Step-by-step changes to a minibinder for a Streptomyces nuclease

The target is a DNA/RNA non-specific endonuclease from unclassified Streptomyces.

Target sequence: MLAGATPVLVHNCGPVYSEIADGRRGAAYAEVSPQTLDDASAGRIGSEPGKRKPDGFRSGVGDSRGHLIGRQFGGDGRDMRNIIVQGGVQNNGAISAAEDAIAAHVRSSGNTIMMSVTPIYGEARYRATHVRIEAVDDFGWSFDQTIPNF

Starting binder sequence: MTDDEKIKEIEEFLKKVKKARKRAEKMNLKELTETALAVLYFGLRAIMLKGKVKDPKKKAKLKKLIAELREEARFWMAMMYAKKEEDAKAAKQ

Co-folded model of the target and the binder:
């Protein structure tokens, strides 16, 4: 929780992103409540996608700018620490499905969760081969999936 | 690692990060961010571990450690965001 956050926008506890190291991203973390989801849907938190392409992006081959922390969770689409190359259309669907499952739990339970999204790099210097998505609440629910990104 | 080794690692981390509070106001944004990230990492690991362990004494211990990790997360994230604002103001001058 930020000191001096506006009271009207009680939700300025934004995600935390690892610094970029040698073109590679690290884990990003977010606390997600039903309020977080509502605020993101209303445009009160998160940001519109930026245009800057992450290291390793290839034009014309189906690459996209993937968010580590999605906008629905308050992710900043203009913070390059949050942006990776997301390869393959099929992988986009699996990542979206994981995000939707987490959001569905938050809405149905009313619980606040802590989530992290970690890009996993193999030999390709700038392109994560997998994205690990983890989430927990205080009541025994957890989510842990490692999704291909090639 | 065994559950006991994981719990000990969390305890040792908490000891270190609580001591680091003494120098928090002298840390730059990168250092504050790295500290906050480490606290969040251990917070997530501790919550997952509490969900897995069956020993009631270990669950109770993890509940206490998680509360401490949450307090550290609030402190270090607050320091990080305050420093981010401070740096942004300086850059505009």
């Amino acid at each position: 929780m930020l000191a001096g956050a506006t009271p009207v926008l009680v939700h300025n506890c934004g995600p935390v992103y690892s610094e970029i190291a040698d073109g590679r991203r690290g884990a990003a973390y977010a606390e997600v409540s039903p309020q977080t989801l509502d605020d993101a849907s209303a445009g009160r938190i998160g940001s519109e996608p930026g245009k800057r392409k992450p290291d390793g992006f290839r034009s014309g081959v189906g690459d996209s700018r993937g968010h580590l922390i999605g906008r629905q969770f308050g992710g900043d689409g203009r913070d390059m620490r949050n942006i990776i190359v997301q390869g393959g259309v099929q992988n986009n669907g699996a990542i979206s499905a994981a995000e939707d499952a987490i959001a569905a739990h938050v809405r149905s339970s009313g619980n606040t969760i802590m989530m992290s999204v970690t890009p996993i790099y193999g030999e390709a210097r700038y392109r994560a081969t997998h994205v690990r998505i983890e989430a927990v609440d205080d009541f025994g629910w957890s989510f842990d999936q490692t999704i291909p990104n090639f | 690692m065994t559950d006991d080794e994981k719990i000990k690692e969390i305890e040792e981390f908490l000891k270190k990060v609580k001591k680091a509070r003494k120098r928090a106001e002298k840390m730059n944004l990168k250092e504050l961010t790295e500290t906050a990230l480490a606290v969040l990492y251990f917070g997530l690991r501790a919550i997952m571990l509490k969900g897995k362990v069956k020993d009631p004494k270990k669950k109770a211990k993890l509940k206490k450690l998680i509360a401490e990790l949450r307090e550290e997360a609030r402190f270090w994230m607050a320091m990080m965001y305050a420093k981010k604002e401070e740096d942004a103001k300086a850059a505009k001058q």

Every structure and every change in binding described here was predicted by computation, not measured in a laboratory.

The first step made the change Leu40Pro in the binder's second helix, with the starting design as the parent. It was predicted to bind much worse. In the parent, Leu40 lay against Val16, Tyr29 and Met114 of the target. With proline the model could not place the residue reliably, so its new contacts cannot be read. A likely reason is that proline disrupts the middle of a helix. The parent stayed as it was.

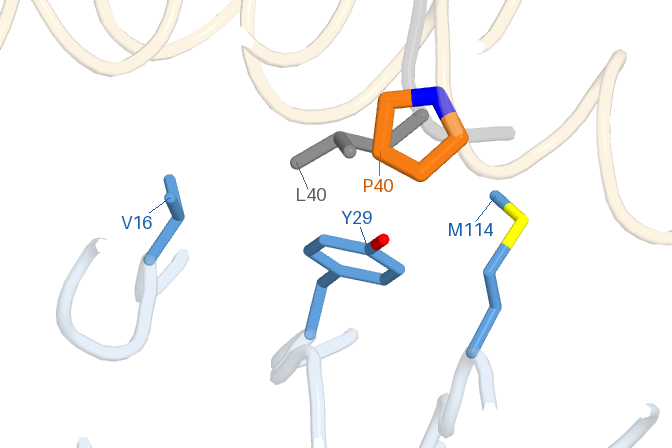
Leu40Pro in the binder, with the old side chain in gray, the new one in orange and target residues Val16, Tyr29 and Met114 in blue. Only one of the repeated predictions is pictured each time, with dashes for its possible hydrogen bonds; the text goes by what most predictions agree on, which may be fewer bonds.

The next step was Leu44His, one helical turn further along the same helix. In silico it underperformed the parent by a wide margin. Leu44 had rested on the target's Glu134. His44 touched Glu134, Ala135 and Val136, but the whole binder shifted and its Met48 lost contact with Glu134. More neighbors did not mean better predicted binding, perhaps because a polar ring replaced a greasy side chain. The change was dropped.

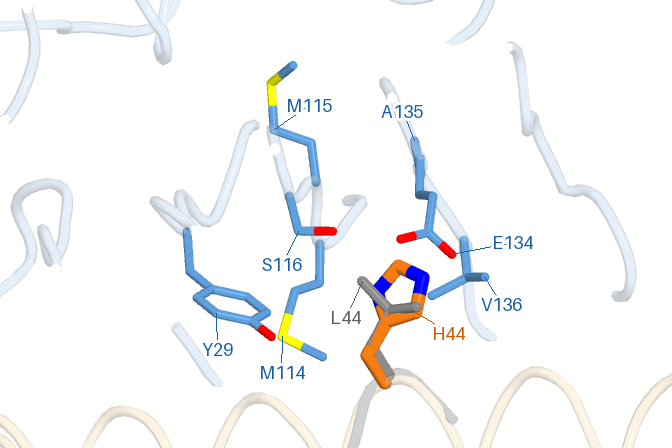
Leu44His in the binder, near target residues Tyr29, Met114, Met115, Ser116, Glu134, Ala135 and Val136.

Two changes came together next: Arg23Lys in the first helix and Lys30Glu at the start of the second. The pair was computed to be neutral, and the parent was kept. Residue 23 had no lasting contact with the target before or after. Lys30 had only grazed the target's Glu19, and Glu30 lost even that. With so little contact at either position, a small effect is unsurprising.

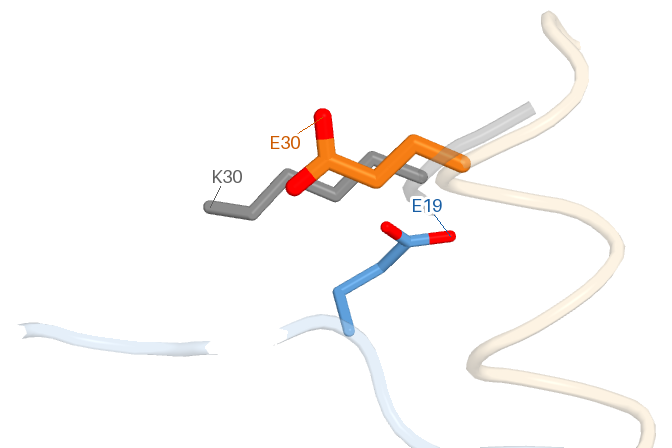
Lys30Glu in the binder, near target residue Glu19.

Leu37Met, in the second helix, was then combined with Glu85Asp, in the third. The pair was predicted to bind worse and was not kept. Leu37 sat against Val16, Tyr17, Ser18 and Tyr29 of the target. Met37 kept those neighbors and added Ala27, while residue 85 had no steady target contact in either form. The contacts therefore do not explain the loss, and the pairing leaves open which change caused it.

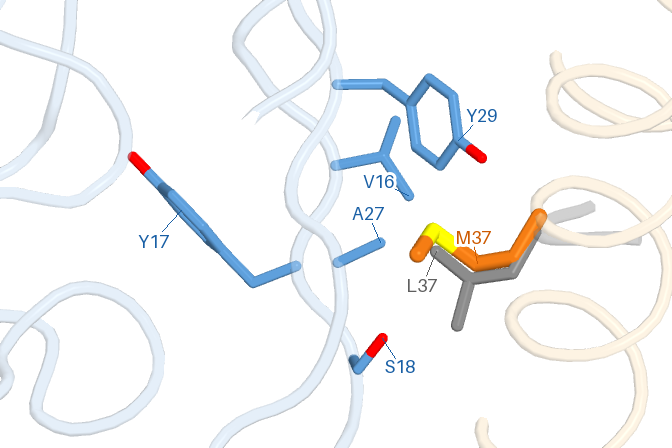
Leu37Met in the binder, near target residues Val16, Tyr17, Ser18, Ala27 and Tyr29.

The following step placed phenylalanine at two positions of the second helix, Leu37Phe and Met48Phe. This was computed to be strongly unfavorable, so the parent was unchanged. Leu37 had its contacts around Val16 and Tyr29, and Met48 had lain on the target's Glu134 and Val136. The model gave neither new side chain a dependable position. Two larger, rigid rings may not have fitted, but this step cannot separate their effects.

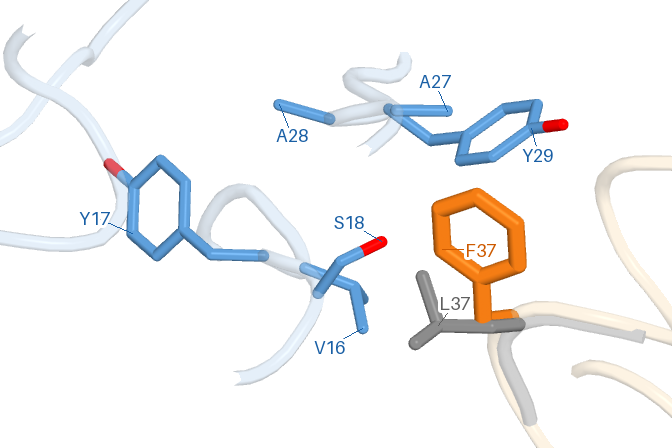
Leu37Phe in the binder, laid onto the earlier design's pose, near target residues Val16, Tyr17, Ser18, Ala27, Ala28 and Tyr29.

Tyr81Trp and Glu85Gly, both in the third helix, were tried together. They were predicted to bind about as well as the parent, which was retained. The side chain of Tyr81 had hydrogen-bonded to the backbone of the target's Gly14 and Pro15. Trp81 lost those bonds and lay against Asn12 and Gly14 instead. Residue 85 touched nothing steadily before or after. The broad contact of tryptophan may have made up for the lost hydrogen bonds.

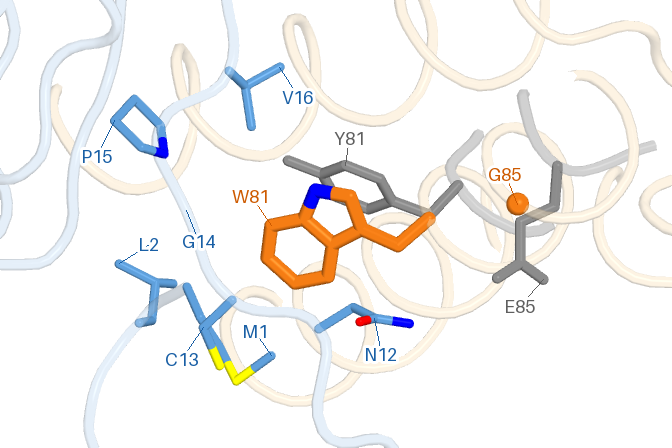
Tyr81Trp and Glu85Gly in the binder, near target residues Met1, Leu2, Asn12, Cys13, Gly14, Pro15 and Val16.

The change Arg70Lys, in the third helix, came next. It outperformed the parent in silico and was carried forward, making the Lys70 design the new parent. Arg70 had formed a salt bridge with the target's Asp138, and Lys70 formed one too. Both side chains are positively charged, so the attraction to an acidic partner survived. The listed contacts do not show why lysine came out ahead.

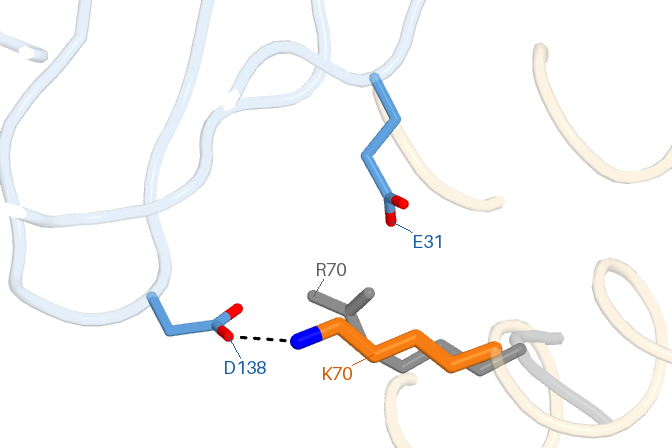
Arg70Lys in the binder, near target residues Glu31 and Asp138.

Position 40 was then revisited with Leu40Gly. This was predicted to bind worse than the new parent and was set aside. Leu40's contacts with Val16, Tyr29 and Met114 shrank to a faint touch on the last two. The binder's Tyr41 gained contact with Ser116 and a hydrogen bond to Glu134, and Leu37 exchanged Tyr17 for Ala28. These gains apparently did not repay the loss of a greasy side chain.

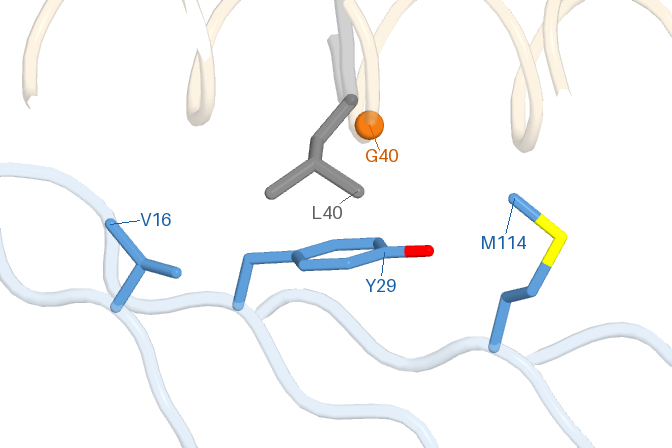
Leu40Gly in the binder, near target residues Val16, Tyr29 and Met114.

Lys30Arg and Ile47Leu, both in the second helix, were changed together. The pair was computed to be favorable, and both changes were carried forward into a new parent. Arg30 made only a light contact with the target's Glu19. Ile47 had rested on Val136, while Leu47 reached both Val136 and Asp138. Nearby, the binder's Leu44 gained Met115, Met48 gained Ser142, and the side chain of Lys50 hydrogen-bonded to the backbone of Asp138; Met77 lost Cys13. The wider contact around Leu47 may have helped, but the step does not isolate either change.

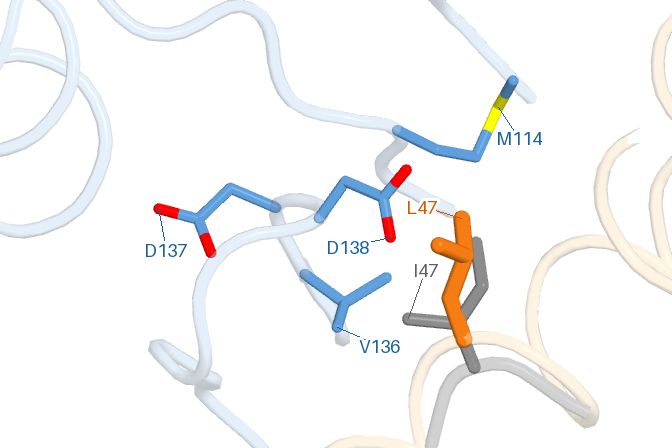
Ile47Leu in the binder, near target residues Met114, Val136, Asp137 and Asp138.

Ile66Val, in the third helix, followed. Its predicted binding was essentially level with the parent's, and it was not adopted. Both side chains only brushed the target's Asp138, and the binder's Arg74 picked up a contact with Leu9. Trimming a small amount of greasy surface at such a lightly used position would be expected to matter little.

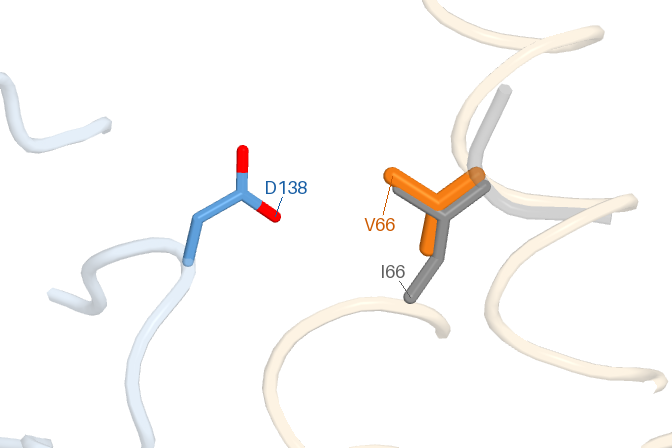
Ile66Val in the binder, near target residue Asp138.

The next step joined Tyr41Leu in the second helix to Met77Ile in the third. It was computed to be no real improvement or loss, so the parent remained. Tyr41 had lightly touched Tyr29, and Leu41 lightly touched Ala27 and Ser116. Residue 77 moved from Val16 to Val10. Elsewhere, the binder's Arg30 and Glu34 gained hydrogen bonds with the loop around Ser18 to Ile20, while Leu37 lost Tyr17 and Tyr29 and Leu40 lost Met114. Polar gains and greasy losses may have roughly balanced.

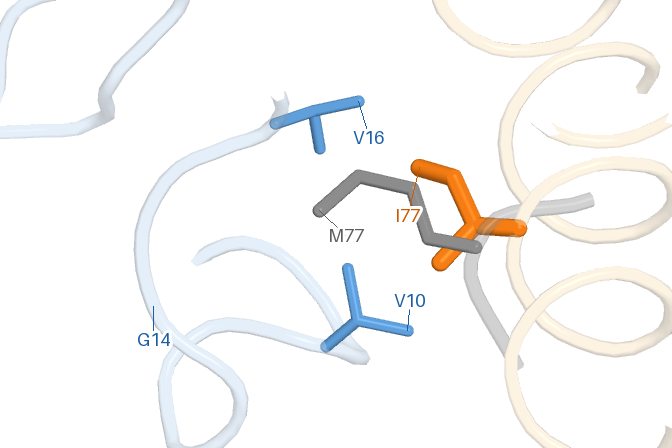
Met77Ile in the binder, near target residues Val10, Gly14 and Val16.

Tyr41Trp and Leu47Ile were then made together in the second helix. The pair underperformed the parent in silico and was rejected. Trp41 grazed Tyr29 much as tyrosine had. Ile47 kept Val136 but lost Asp138, and around it the binder's Leu44 lost Met115, Met48 lost Ser142 and Lys50 lost its salt bridge with Asp138. Weaker contact around residue 47 could account for the drop, though Trp41 may have contributed.

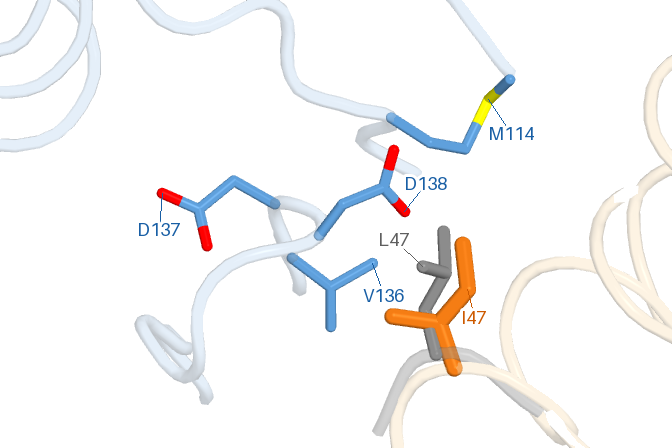
Leu47Ile in the binder, near target residues Met114, Val136, Asp137 and Asp138.

Leu40Gly returned, this time with Leu44Met. Together they were predicted to bind worse, and neither was kept. Gly40 barely reached Tyr29. Met44 held Leu44's neighbors, Tyr29, Met114, Met115, Ser116 and Glu134, and added Val136. Yet the binder's Leu37 lost Tyr29 and Lys50 lost its salt bridge with Asp138. Removing the side chain at 40 is a plausible cause, but Met44 cannot be judged separately.

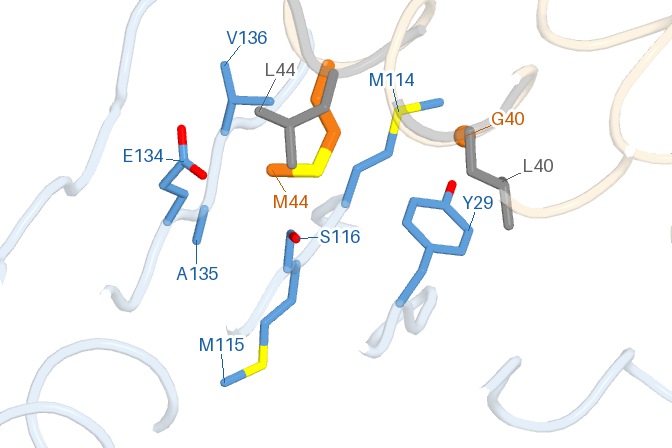
Leu44Met and Leu40Gly in the binder, near target residues Tyr29, Met114, Met115, Ser116, Glu134, Ala135 and Val136.

The same two positions were changed again, to Leu40Met and Leu44Asn. This pair was also computed to be unfavorable, leaving the parent in place. Met40 kept Tyr29 and Met114 but lost Val16. Asn44 gained a hydrogen bond to Ser116 and kept Met114, while giving up Tyr29, Met115 and Glu134. One polar bond may not have offset the lost greasy contact, though the two changes cannot be told apart.

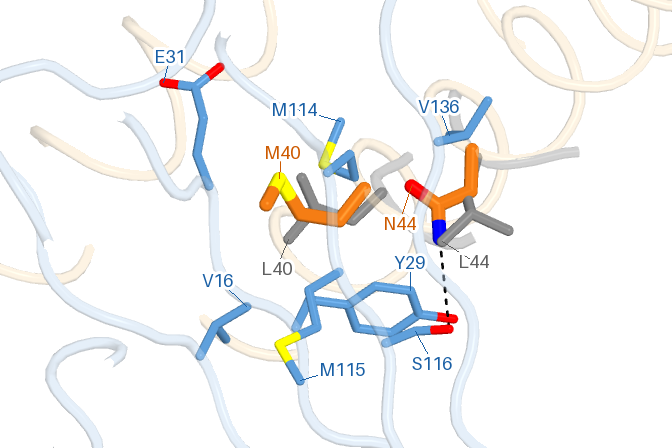
Leu44Asn and Leu40Met in the binder, near target residues Val16, Tyr29, Glu31, Met114, Met115, Ser116 and Val136.

Leu40Gly was next tested alone on the current parent. It was again predicted to bind worse and was discarded. Glycine left only slight contact with Tyr29 and Met114. Tyr41 again gained Ser116 and a hydrogen bond to Glu134, but the binder's Arg45 lost its salt bridge with that same Glu134. The empty space left by leucine remains the simplest explanation.

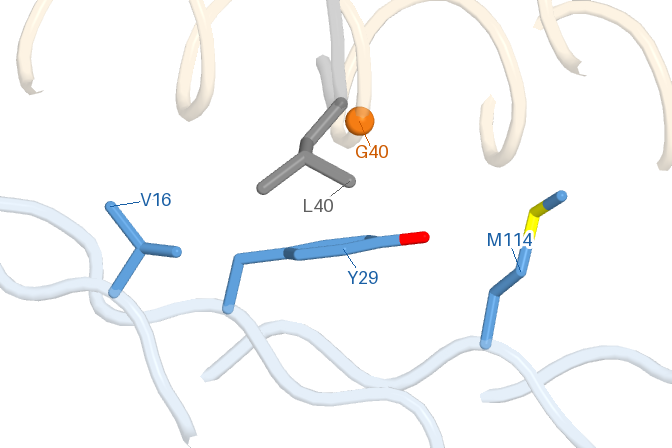
Leu40Gly in the binder, made in the later parent, near target residues Val16, Tyr29 and Met114.

Leu47Phe, in the second helix, came next. It was predicted to bind far worse than the parent, which was kept. Phe47 still met Val136 and Asp138 and added Asp137. However, the binder's Leu44 lost Tyr29, and Lys50 lost its hydrogen bond to the backbone of Asp138. The bulkier ring may have disturbed its neighbors.

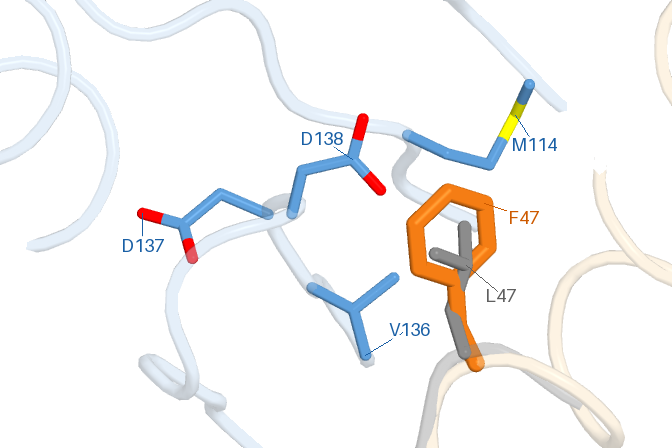
Leu47Phe in the binder, near target residues Met114, Val136, Asp137 and Asp138.

Met77Ile was then paired with Lys84Leu, both in the third helix. The result was computed to be nearly unchanged, and the parent stood. Ile77 kept Val16 and added Met1. Lys84 had sat close to the target's Arg81, a pairing of like charges, and Leu84 had no steady contact. Removing that mild repulsion brought no visible benefit, at least alongside Ile77.

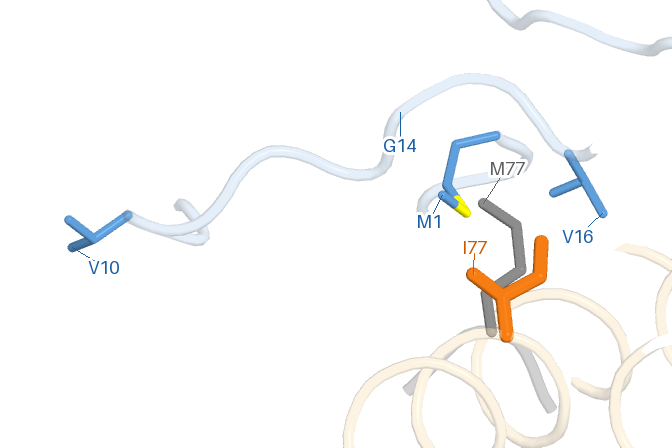
Met77Ile in the binder, near target residues Met1, Val10, Gly14 and Val16.

Leu37Phe was then made alone. It was computed to be strongly unfavorable and was not adopted. Phe37 touched the same residues as leucine, Val16, Tyr17, Ser18 and Tyr29, but the binder shifted. Its Leu40 lost Val16, and its Leu44 lost Tyr29 and Met115. The larger ring may fit locally only at its neighbors' expense.

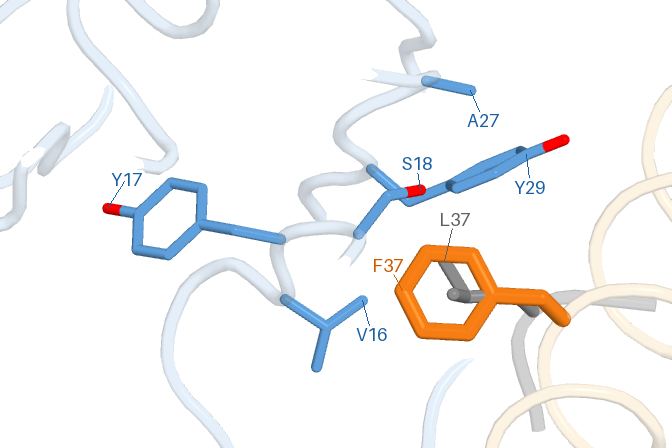
Leu37Phe in the binder, near target residues Val16, Tyr17, Ser18, Ala27 and Tyr29.

The best design overall carries Lys30Arg, Ile47Leu and Arg70Lys, and is predicted to bind better than the starting design.

Best binder sequence: MTDDEKIKEIEEFLKKVKKARKRAEKMNLRELTETALAVLYFGLRALMLKGKVKDPKKKAKLKKLIAELKEEARFWMAMMYAKKEEDAKAAKQ

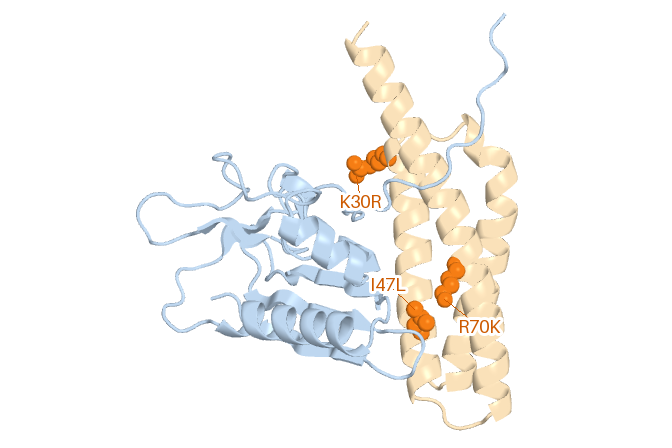
The whole complex of the best design, with the target in pale blue, the binder in pale orange and the side chains that differ from the start as orange spheres.

Taken together, the predictions favor a binder whose second helix presents a greasy face to this target. Leucine is favored at 37, beside Val16 and Tyr29, where phenylalanine alone was much worse and methionine was worse in a pair. Leucine is also favored at 40, where proline and glycine each did worse alone. At 44 a greasy side chain looks preferable to histidine; asparagine and methionine were tested only with changes at 40, so their own effects are uncertain. At 47 leucine appears best, since phenylalanine was much worse, but its edge over isoleucine rests on paired changes. At 70, near the acidic Asp138, a positive charge suits the site, with lysine predicted to be better than arginine. The third helix looks more tolerant at 66, 77, 81 and 84, although all but 66 were tested only in pairs. The predictions advise against extra bulk at 37 and 47, lost side chains at 40, and judging a change by its own contacts while ignoring its neighbors.